Interviewer: The target is the HicB-like antitoxin of toxin-antitoxin system domain-containing protein from Lactobacillaceae.

Target sequence: MKDVKVVYPIIIIKDPNDKSVPYIVSIPNLGGYTQGTSIENSIEMGRDFIGLKVLDLIEDGGSVPKSVYSLPDTKPNELATLVDVNISAYRRQHDSHPVKKTVNIPNYLNEKGIESNLNFSQLLTKALEEKFGIKK

Starting minibinder: SEYLEAVKAFTPAEMLAVDKIQERYARGESEAEIERALRDVAERFGVELIKRDGKYYLKKNGKPLPVV

In silico complex, binder last:
């Protein structure tokens, strides 16, 4: 089954007086804002907001606005671009249901874990979150 | 504006959480329900909740975002 994607415009608004966070990102069709440290980061933040918002609408049983393939009018300090978002990937990223994995570990570590009543699954989950920069 | 300046401190996930609380407020949920939701968001994201002059703000990096 193919991934589901949506497309919406974003408006990247430059603030010339803020060197650390020079951009505001507007997502007019979804009614949201985020920010960016560069044009590239602004597009990434806009994509992330769109993915989260659309997933939230789906999970809440709400209607998802149709994709928009046109750019809005912009002011001189604004740049508009179309952003595609893989909604199926965002759904997978937010799927916290447990799965089983069979792994091999050295027996001396297995015995230490058993002796200390270690939750192996919790430890592995924490290590994966740290490796991928995910905070829970 | 004050709102847009404060937006700069917040991630997309944080802004989504704020938007949802604003929608709940607009639908007429009680102040007690809204305050509890704001406290949960503040704890979840490690930001400060401020109530001032009957309005609620989430403050991050010294920038208060007006929420309701």
């Amino acid at each position: 089954m193919k991934d589901v994607k949506v497309v919406y415009p974003i408006i990247i608004i430059k603030d010339p007086n803020d060197k650390s966070v020079p951009y505001i990102v507007s997502i007019p069709n979804l009614g949201g804002y985020t920010q960016g440290t560069s044009i590239e980061n602004s597009i990434e933040m806009g994509r992330d907001f769109i993915g989260l918002k659309v997933l939230d609408l789906i999970e809440d049983g709400g209607s998802v606005p149709k994709s928009v393939y046109s750019l809005p009018d912009t002011k001189p300090n604004e740049l508009a671009t179309l952003v595609d978002v893989n909604i199926s990937a965002y759904r997978r990223q937010h799927d916290s249901h447990p799965v089983k994995k069979t792994v091999n570990i050295p027996n001396y570590l297995n015995e230490k874990g058993i002796e200390s009543n270690l939750n192996f699954s919790q430890l592995l989950t924490k290590a994966l979150e740290e490796k991928f920069g995910i905070k829970k | 504006s004050e709102y847009l300046e404060a937006v700069k401190a917040f991630t997309p996930a944080e802004m989504l959480a704020v938007d949802k609380i604003q929608e709940r407020y607009a639908r007429g949920e009680s102040e007690a329900e809204i305050e509890r939701a704001l406290r949960d968001v503040a704890e979840r994201f490690g930001v400060e909740l401020i109530k001032r002059d009957g309005k609620y703000y989430l403050k991050k990096n010294g920038k208060p975002l007006p929420v309701v």

All structures and changes in binding here are computed predictions, not laboratory measurements.

The first swap is Asp19Ser, in the binder's second helix, where the aspartate only grazes target Gly31, Gly32 and Phe49. What happens?

Designer: It is predicted to be tolerated, with no real change, so the starting design remains the incumbent. Serine brushes target Gly31, Phe49 and Lys53, apparently trading one marginal contact for another.

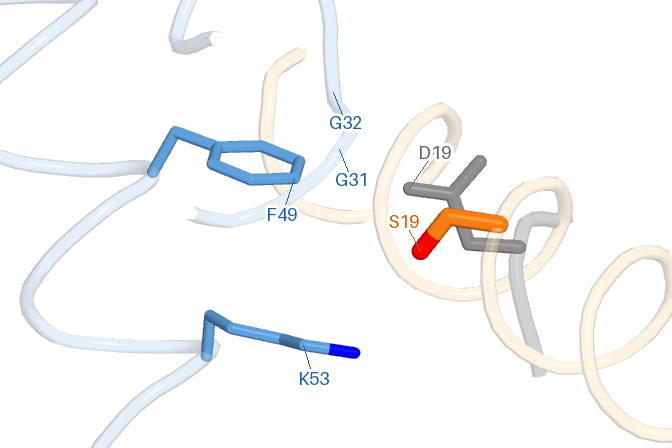
Asp19Ser near target Gly31, Gly32, Phe49 and Lys53, with the old side chain gray, the new one orange and target residues blue. Here and below, any dashes link polar atoms that lie close in one sampled model; the text goes by what most predictions agree on, which may be fewer bonds.

Interviewer: In the same helix, binder Glu23 forms a salt bridge with target Lys53. What about Glu23Asp?

Designer: The mutant is level with the incumbent by the score and is not kept. Aspartate still reaches Lys53, which suggests that either acidic side chain can serve.

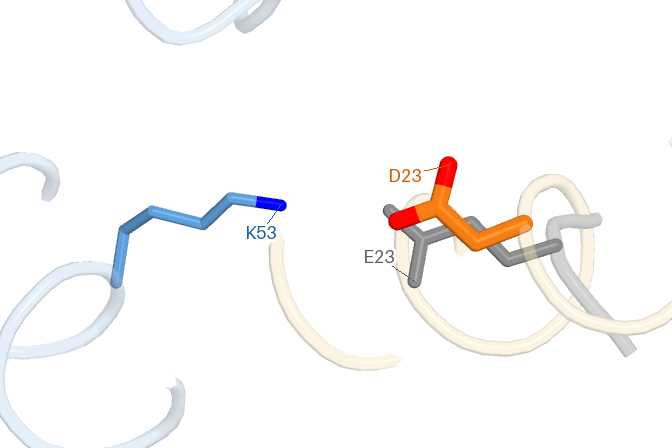
Glu23Asp beside target Lys53.

Interviewer: Binder Lys20, also on that helix, rests against target Asp56 and forms salt bridges with it and Asp60. How does Lys20Ile fare?

Designer: The predicted effect is neutral, and the incumbent stays. Isoleucine still leans on Asp56 but loses the bridges. They may contribute little, or new contacts elsewhere, including a bridge from binder Asp19 to target Lys53, may compensate.

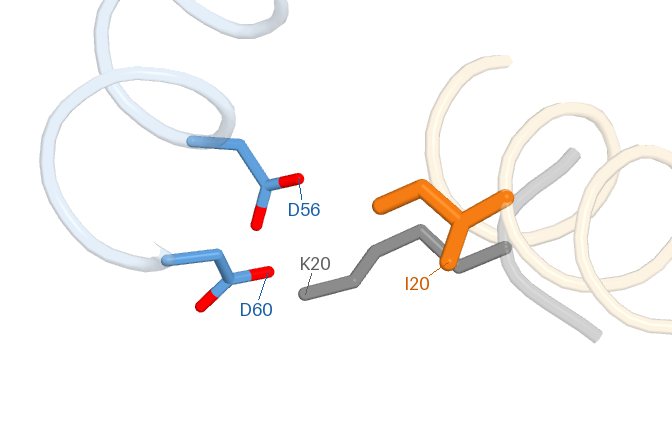
Lys20Ile with target Asp56 and Asp60.

Interviewer: And Tyr25Phe, at a second-helix position with no lasting target contact?

Designer: The calculation has no preference, so tyrosine stays. Phenylalanine does not engage the target either, and the missing hydroxyl probably has no part in the interface.

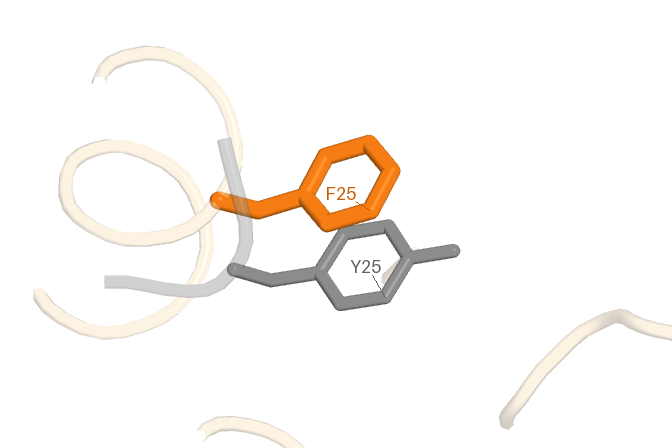
Tyr25Phe, with no target residue near enough to draw.

Interviewer: Asp19Gln returns to the aspartate that skims target Gly31, Gly32 and Phe49. What is the result?

Designer: It is predicted to be highly advantageous, and this mutant becomes the incumbent. Glutamine hydrogen-bonds to the backbone of target Leu30 and Gly31, and to Lys53. Its amide can both donate and accept hydrogen bonds, and its length probably reaches partners that serine and aspartate cannot. Binder Met15 also settles against target Tyr33, but it does so with serine too, so that is unlikely to explain the gain.

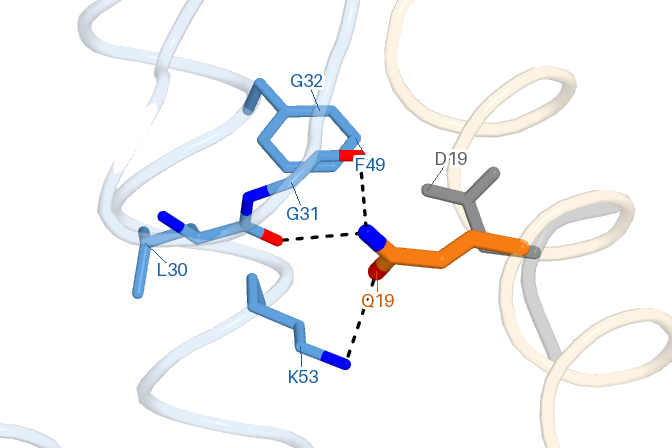
Asp19Gln among target Leu30, Gly31, Gly32, Phe49 and Lys53.

Interviewer: Arg44Glu reverses a charge in the binder's third helix, where arginine has no regular target partner. Does it matter?

Designer: The swap is predicted to be tolerated, without benefit, and is not adopted. Glutamate finds no partner either, so the charge is probably too remote to count.

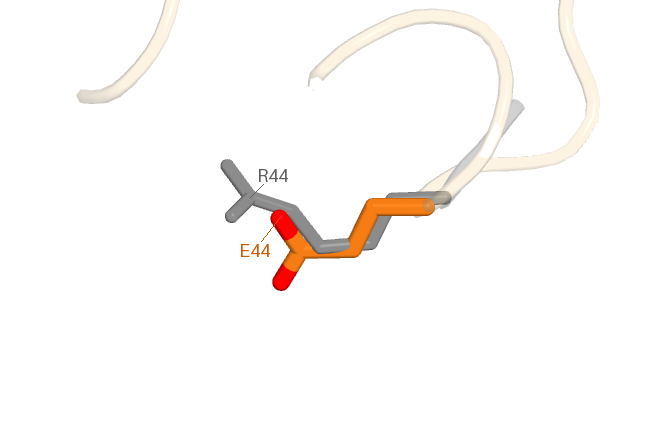
Arg44Glu, with no target residue within drawing range.

Interviewer: Binder Leu16, in the second helix, nestles against target Phe49, Leu52 and Lys53. What does Leu16Trp do?

Designer: It is strongly disfavored by the calculation, and leucine stays. The mutant cannot be placed reliably on the target, so its contacts are unknown. The bulky indole may not fit a space that suits leucine.

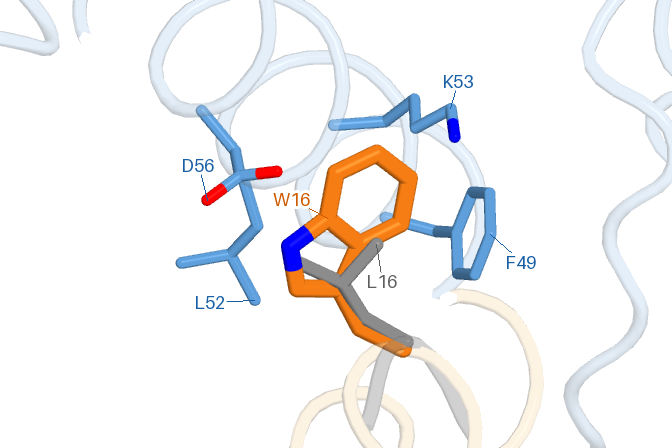
Leu16Trp laid onto the earlier design's pose, with target Phe49, Leu52, Lys53 and Asp56.

Interviewer: A turn earlier, binder Ala13 just brushes target Leu52. How about Ala13Arg?

Designer: By the score the two are about equal, so alanine remains. Arginine lies against Leu52 more fully, but an added contact need not bring a predicted gain.

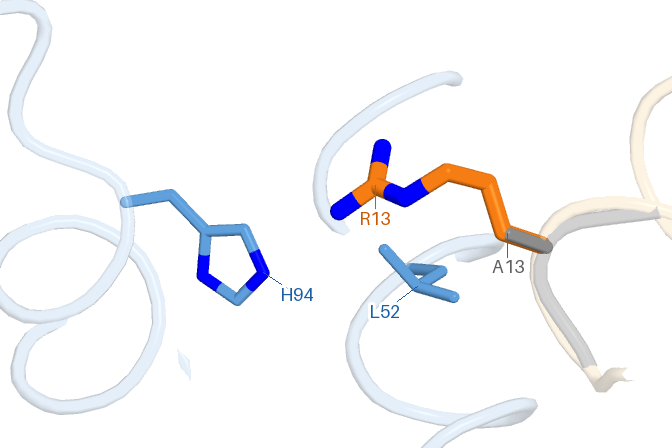
Ala13Arg near target Leu52 and His94.

Interviewer: Phe10Ser changes a binder loop residue in faint contact with target Thr34 and Gln35. What follows?

Designer: The predicted effect is negative, and the swap is dropped. Serine keeps those faint contacts, but binder Tyr3 and Leu4 come away from target Tyr33. Perhaps the phenylalanine helps position the first helix, which carries them.

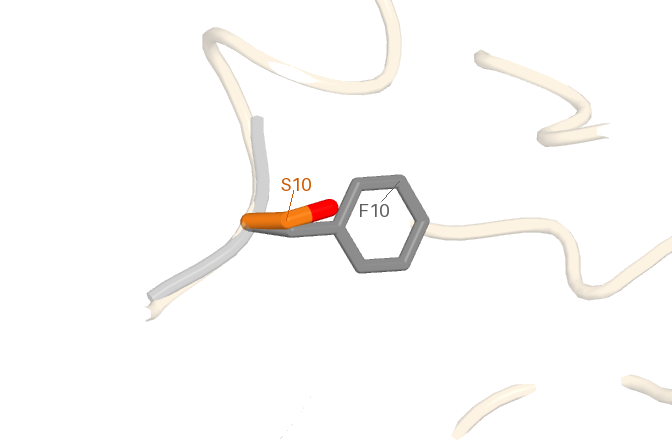
Phe10Ser, with no target residue close enough to show.

Interviewer: Glu23Trp replaces the second-helix glutamate that pairs with target Lys53. How does it compare?

Designer: It is predicted to be severely damaging, and the incumbent is unchanged. No trustworthy arrangement of the complex emerges, so there are no new contacts to describe. Since aspartate is tolerated here, the cause could be the lost negative charge, the added bulk, or both.

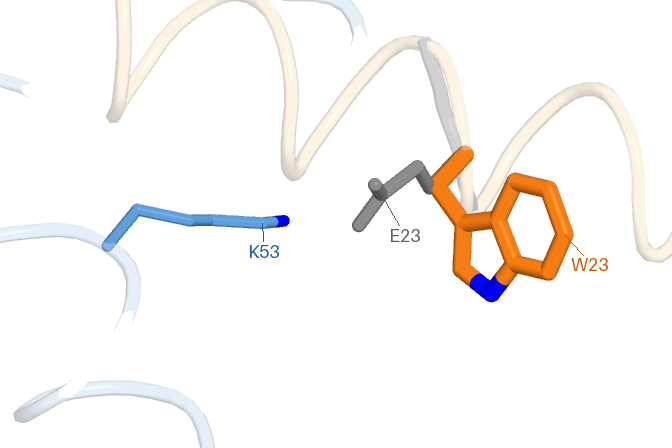
Glu23Trp laid onto the earlier design's pose, beside target Lys53.

Interviewer: In the first helix, binder Tyr3 lies against target Tyr33. What about Tyr3Leu?

Designer: This mutant is far inferior by the score, so tyrosine is retained. Leucine makes no consistent contact with the target. It is hydrophobic, but probably lacks the reach and flat face that let one aromatic ring meet another.

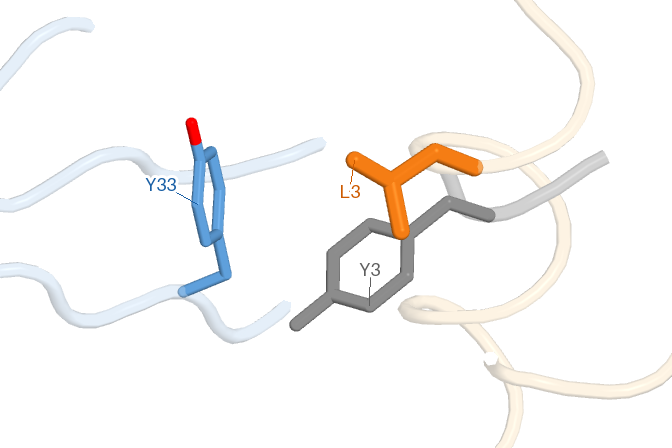
Tyr3Leu near target Tyr33.

Interviewer: Binder Lys63, on the third strand, has no persistent contact with the target. What comes of Lys63Arg?

Designer: The swap is favored by the calculation, and the new incumbent carries both Gln19 and Arg63. Arginine forms a salt bridge with target Asp18. The charge is the same as before, so the gain probably comes from geometry: the guanidinium group reaches a little farther than lysine's amine and offers a broad hydrogen-bonding edge to a carboxylate.

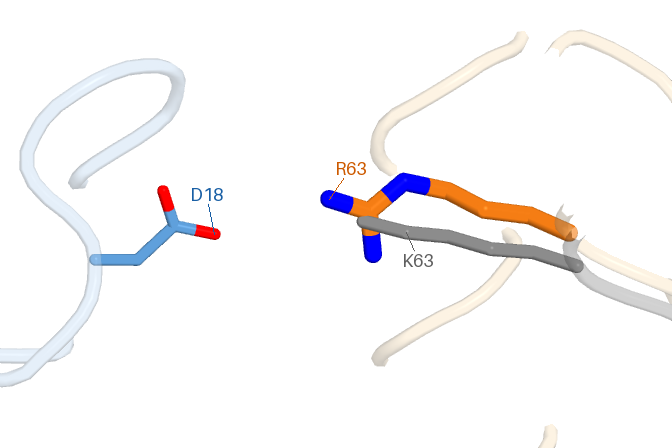
Lys63Arg with target Asp18.

Interviewer: Binder Pro12, early in the second helix, sits against target Met45, Asp48 and Phe49. How does Pro12Met do?

Designer: The predicted effect is strongly negative, so proline stays. Methionine touches the same residues and adds target Thr34, while binder Leu16 and Gln19 gain packing against target Phe49 and Lys53, respectively. However, binder Val7 leaves target Thr34, and binder Lys8 no longer rests against target Asp18. The longer side chain may crowd the first helix, and the rigidity of proline's ring may also be missed.

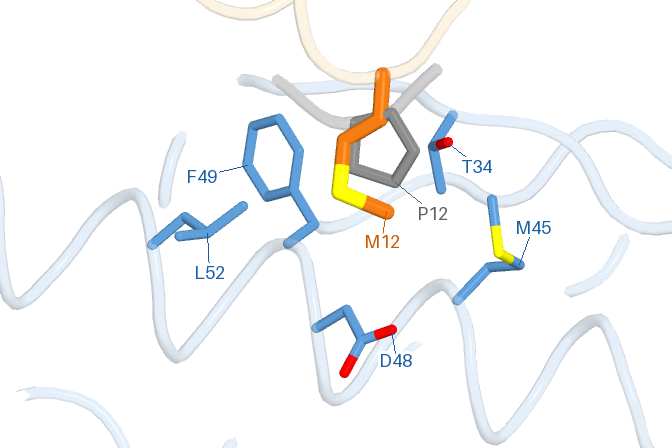
Pro12Met among target Thr34, Met45, Asp48, Phe49 and Leu52.

Interviewer: Ala13Arg comes up again, now alongside Arg63, with the alanine still only grazing target Leu52. What is the verdict?

Designer: Once more it is predicted to be tolerated with no gain, and it is not carried forward. Arginine again lies along Leu52. This position probably sits at the rim of the interface, with room for a long side chain but little reward for this one.

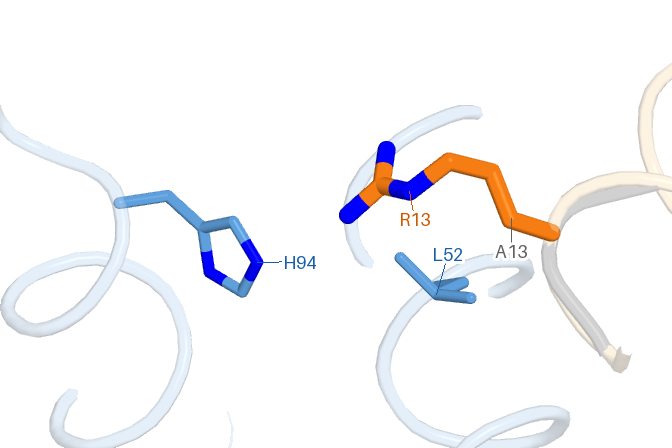
Ala13Arg beside target Leu52 and His94.

Interviewer: And Phe10Leu, at the binder loop position that lightly touches target Thr34 and Gln35?

Designer: The calculation heavily disfavors it, and phenylalanine remains. The new residue makes a backbone hydrogen bond to target Gln35, but the first helix's contacts are rearranged. Binder Val7 loses target Ile24 and Thr34, while binder Leu4 picks up Ile24. Binder Lys8 gives up its packing against target Asp18 and bonds to the backbone of target Val21. Both serine and leucine disturb this helix, which suggests that the aromatic ring supports it in a way that hydrophobicity alone cannot.

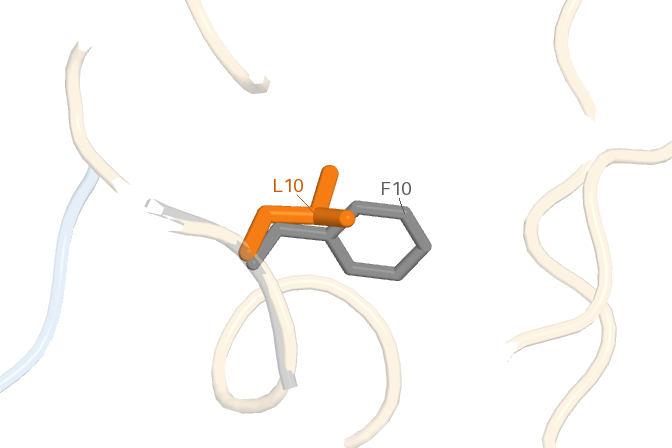
Phe10Leu, with no target residue near enough to appear.

Interviewer: Pro12Val replaces the proline lying against target Met45, Asp48 and Phe49. Where does that mutant stand?

Designer: It is inferior by the score and is set aside. Valine keeps those partners, and binder Leu16 gains contact with target Phe49, so the contacts do not explain the decline. Taken with methionine, it suggests that proline's compact ring or constrained backbone suits the beginning of this helix.

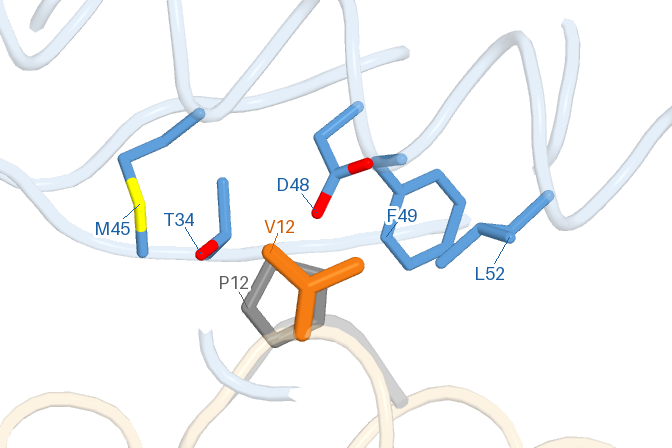
Pro12Val with target Thr34, Met45, Asp48, Phe49 and Leu52.

Interviewer: On the third strand, binder Arg63 bridges to target Asp18. What does Arg63Asn do?

Designer: It is predicted to be damaging, so arginine is kept. Asparagine, short and uncharged, finds no regular target partner, and binder Leu4 takes over from Val7 against target Ile24. The lost salt bridge is the likeliest cause, since lysine also lacks it and also trails arginine.

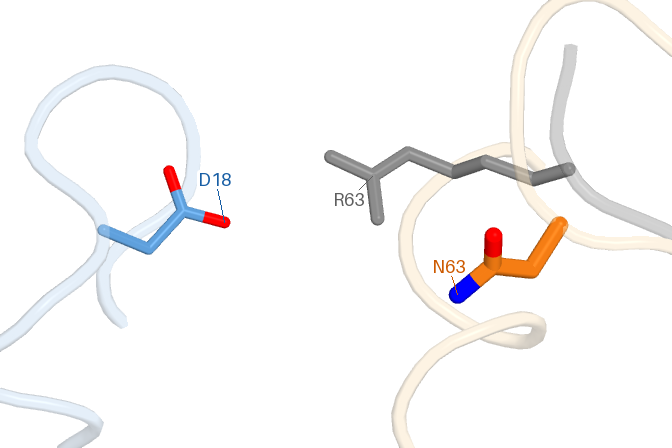
Arg63Asn near target Asp18.

Interviewer: In the second helix, binder Gln19 hydrogen-bonds to target Lys53 and the backbone of Leu30 and Gly31. What about Gln19Asp?

Designer: The predicted effect is negative, and glutamine stays. Aspartate loses those bonds and merely skims target Gly31, Gly32 and Phe49. A shorter side chain with no amide to donate hydrogen bonds seems to suit this spot less well, with or without Arg63.

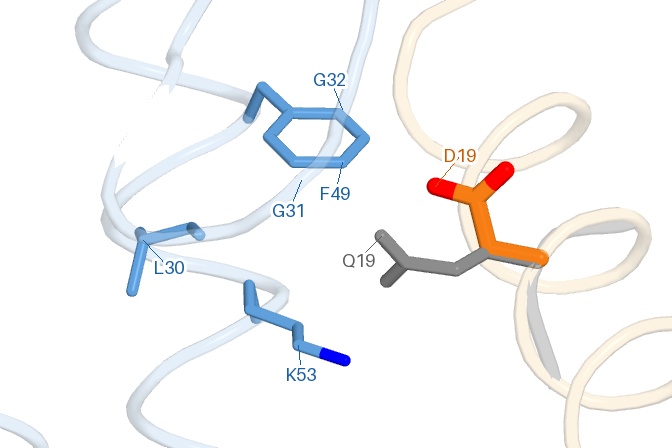
Gln19Asp among target Leu30, Gly31, Gly32, Phe49 and Lys53.

Interviewer: Which design is best overall?

Designer: The one carrying Asp19Gln and Lys63Arg. It is far superior to the starting design by the score, and its interface is predicted with confidence.

Final minibinder: SEYLEAVKAFTPAEMLAVQKIQERYARGESEAEIERALRDVAERFGVELIKRDGKYYLKKNGRPLPVV

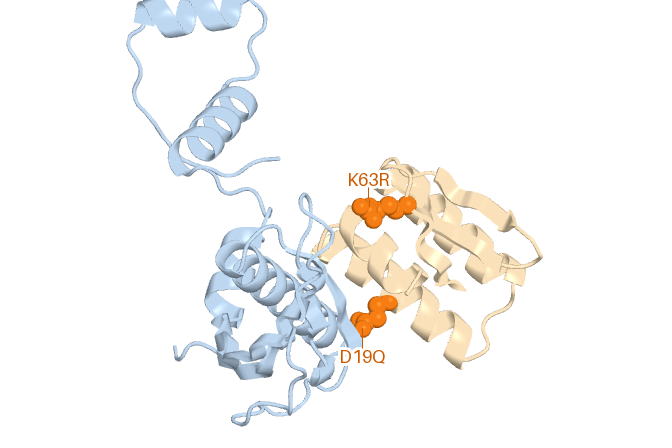
The whole final complex, with the target pale blue, the binder pale orange and the changed side chains, Gln19 and Arg63, as orange spheres.

Interviewer: So what does this target want from a binder?

Designer: The predictions favor two well-placed polar side chains: glutamine at binder position 19, bonding to target Lys53 and the backbone of Leu30 and Gly31, and arginine at 63, reaching target Asp18. They also favor binder Pro12 and Leu16 against the target's helical surface from Met45 to Lys53, and an acid of either length at 23, opposite Lys53.

In the modelled complex, binder Leu4, Val7 and Met15 cover target Tyr33, and binder Lys8 bridges to target Asp15 and Asp18, though no swap tests these directly. The aromatic residues at binder positions 3 and 10 are favored over the replacements tried, even though neither is among the final design's main contacts. Positions 13, 20, 25 and 44 accept their swaps without predicted gain.

The calculation advises against tryptophan at 16 or 23, methionine or valine in place of Pro12, removing the rings at 3 and 10, and shortening the side chains at 19 and 63.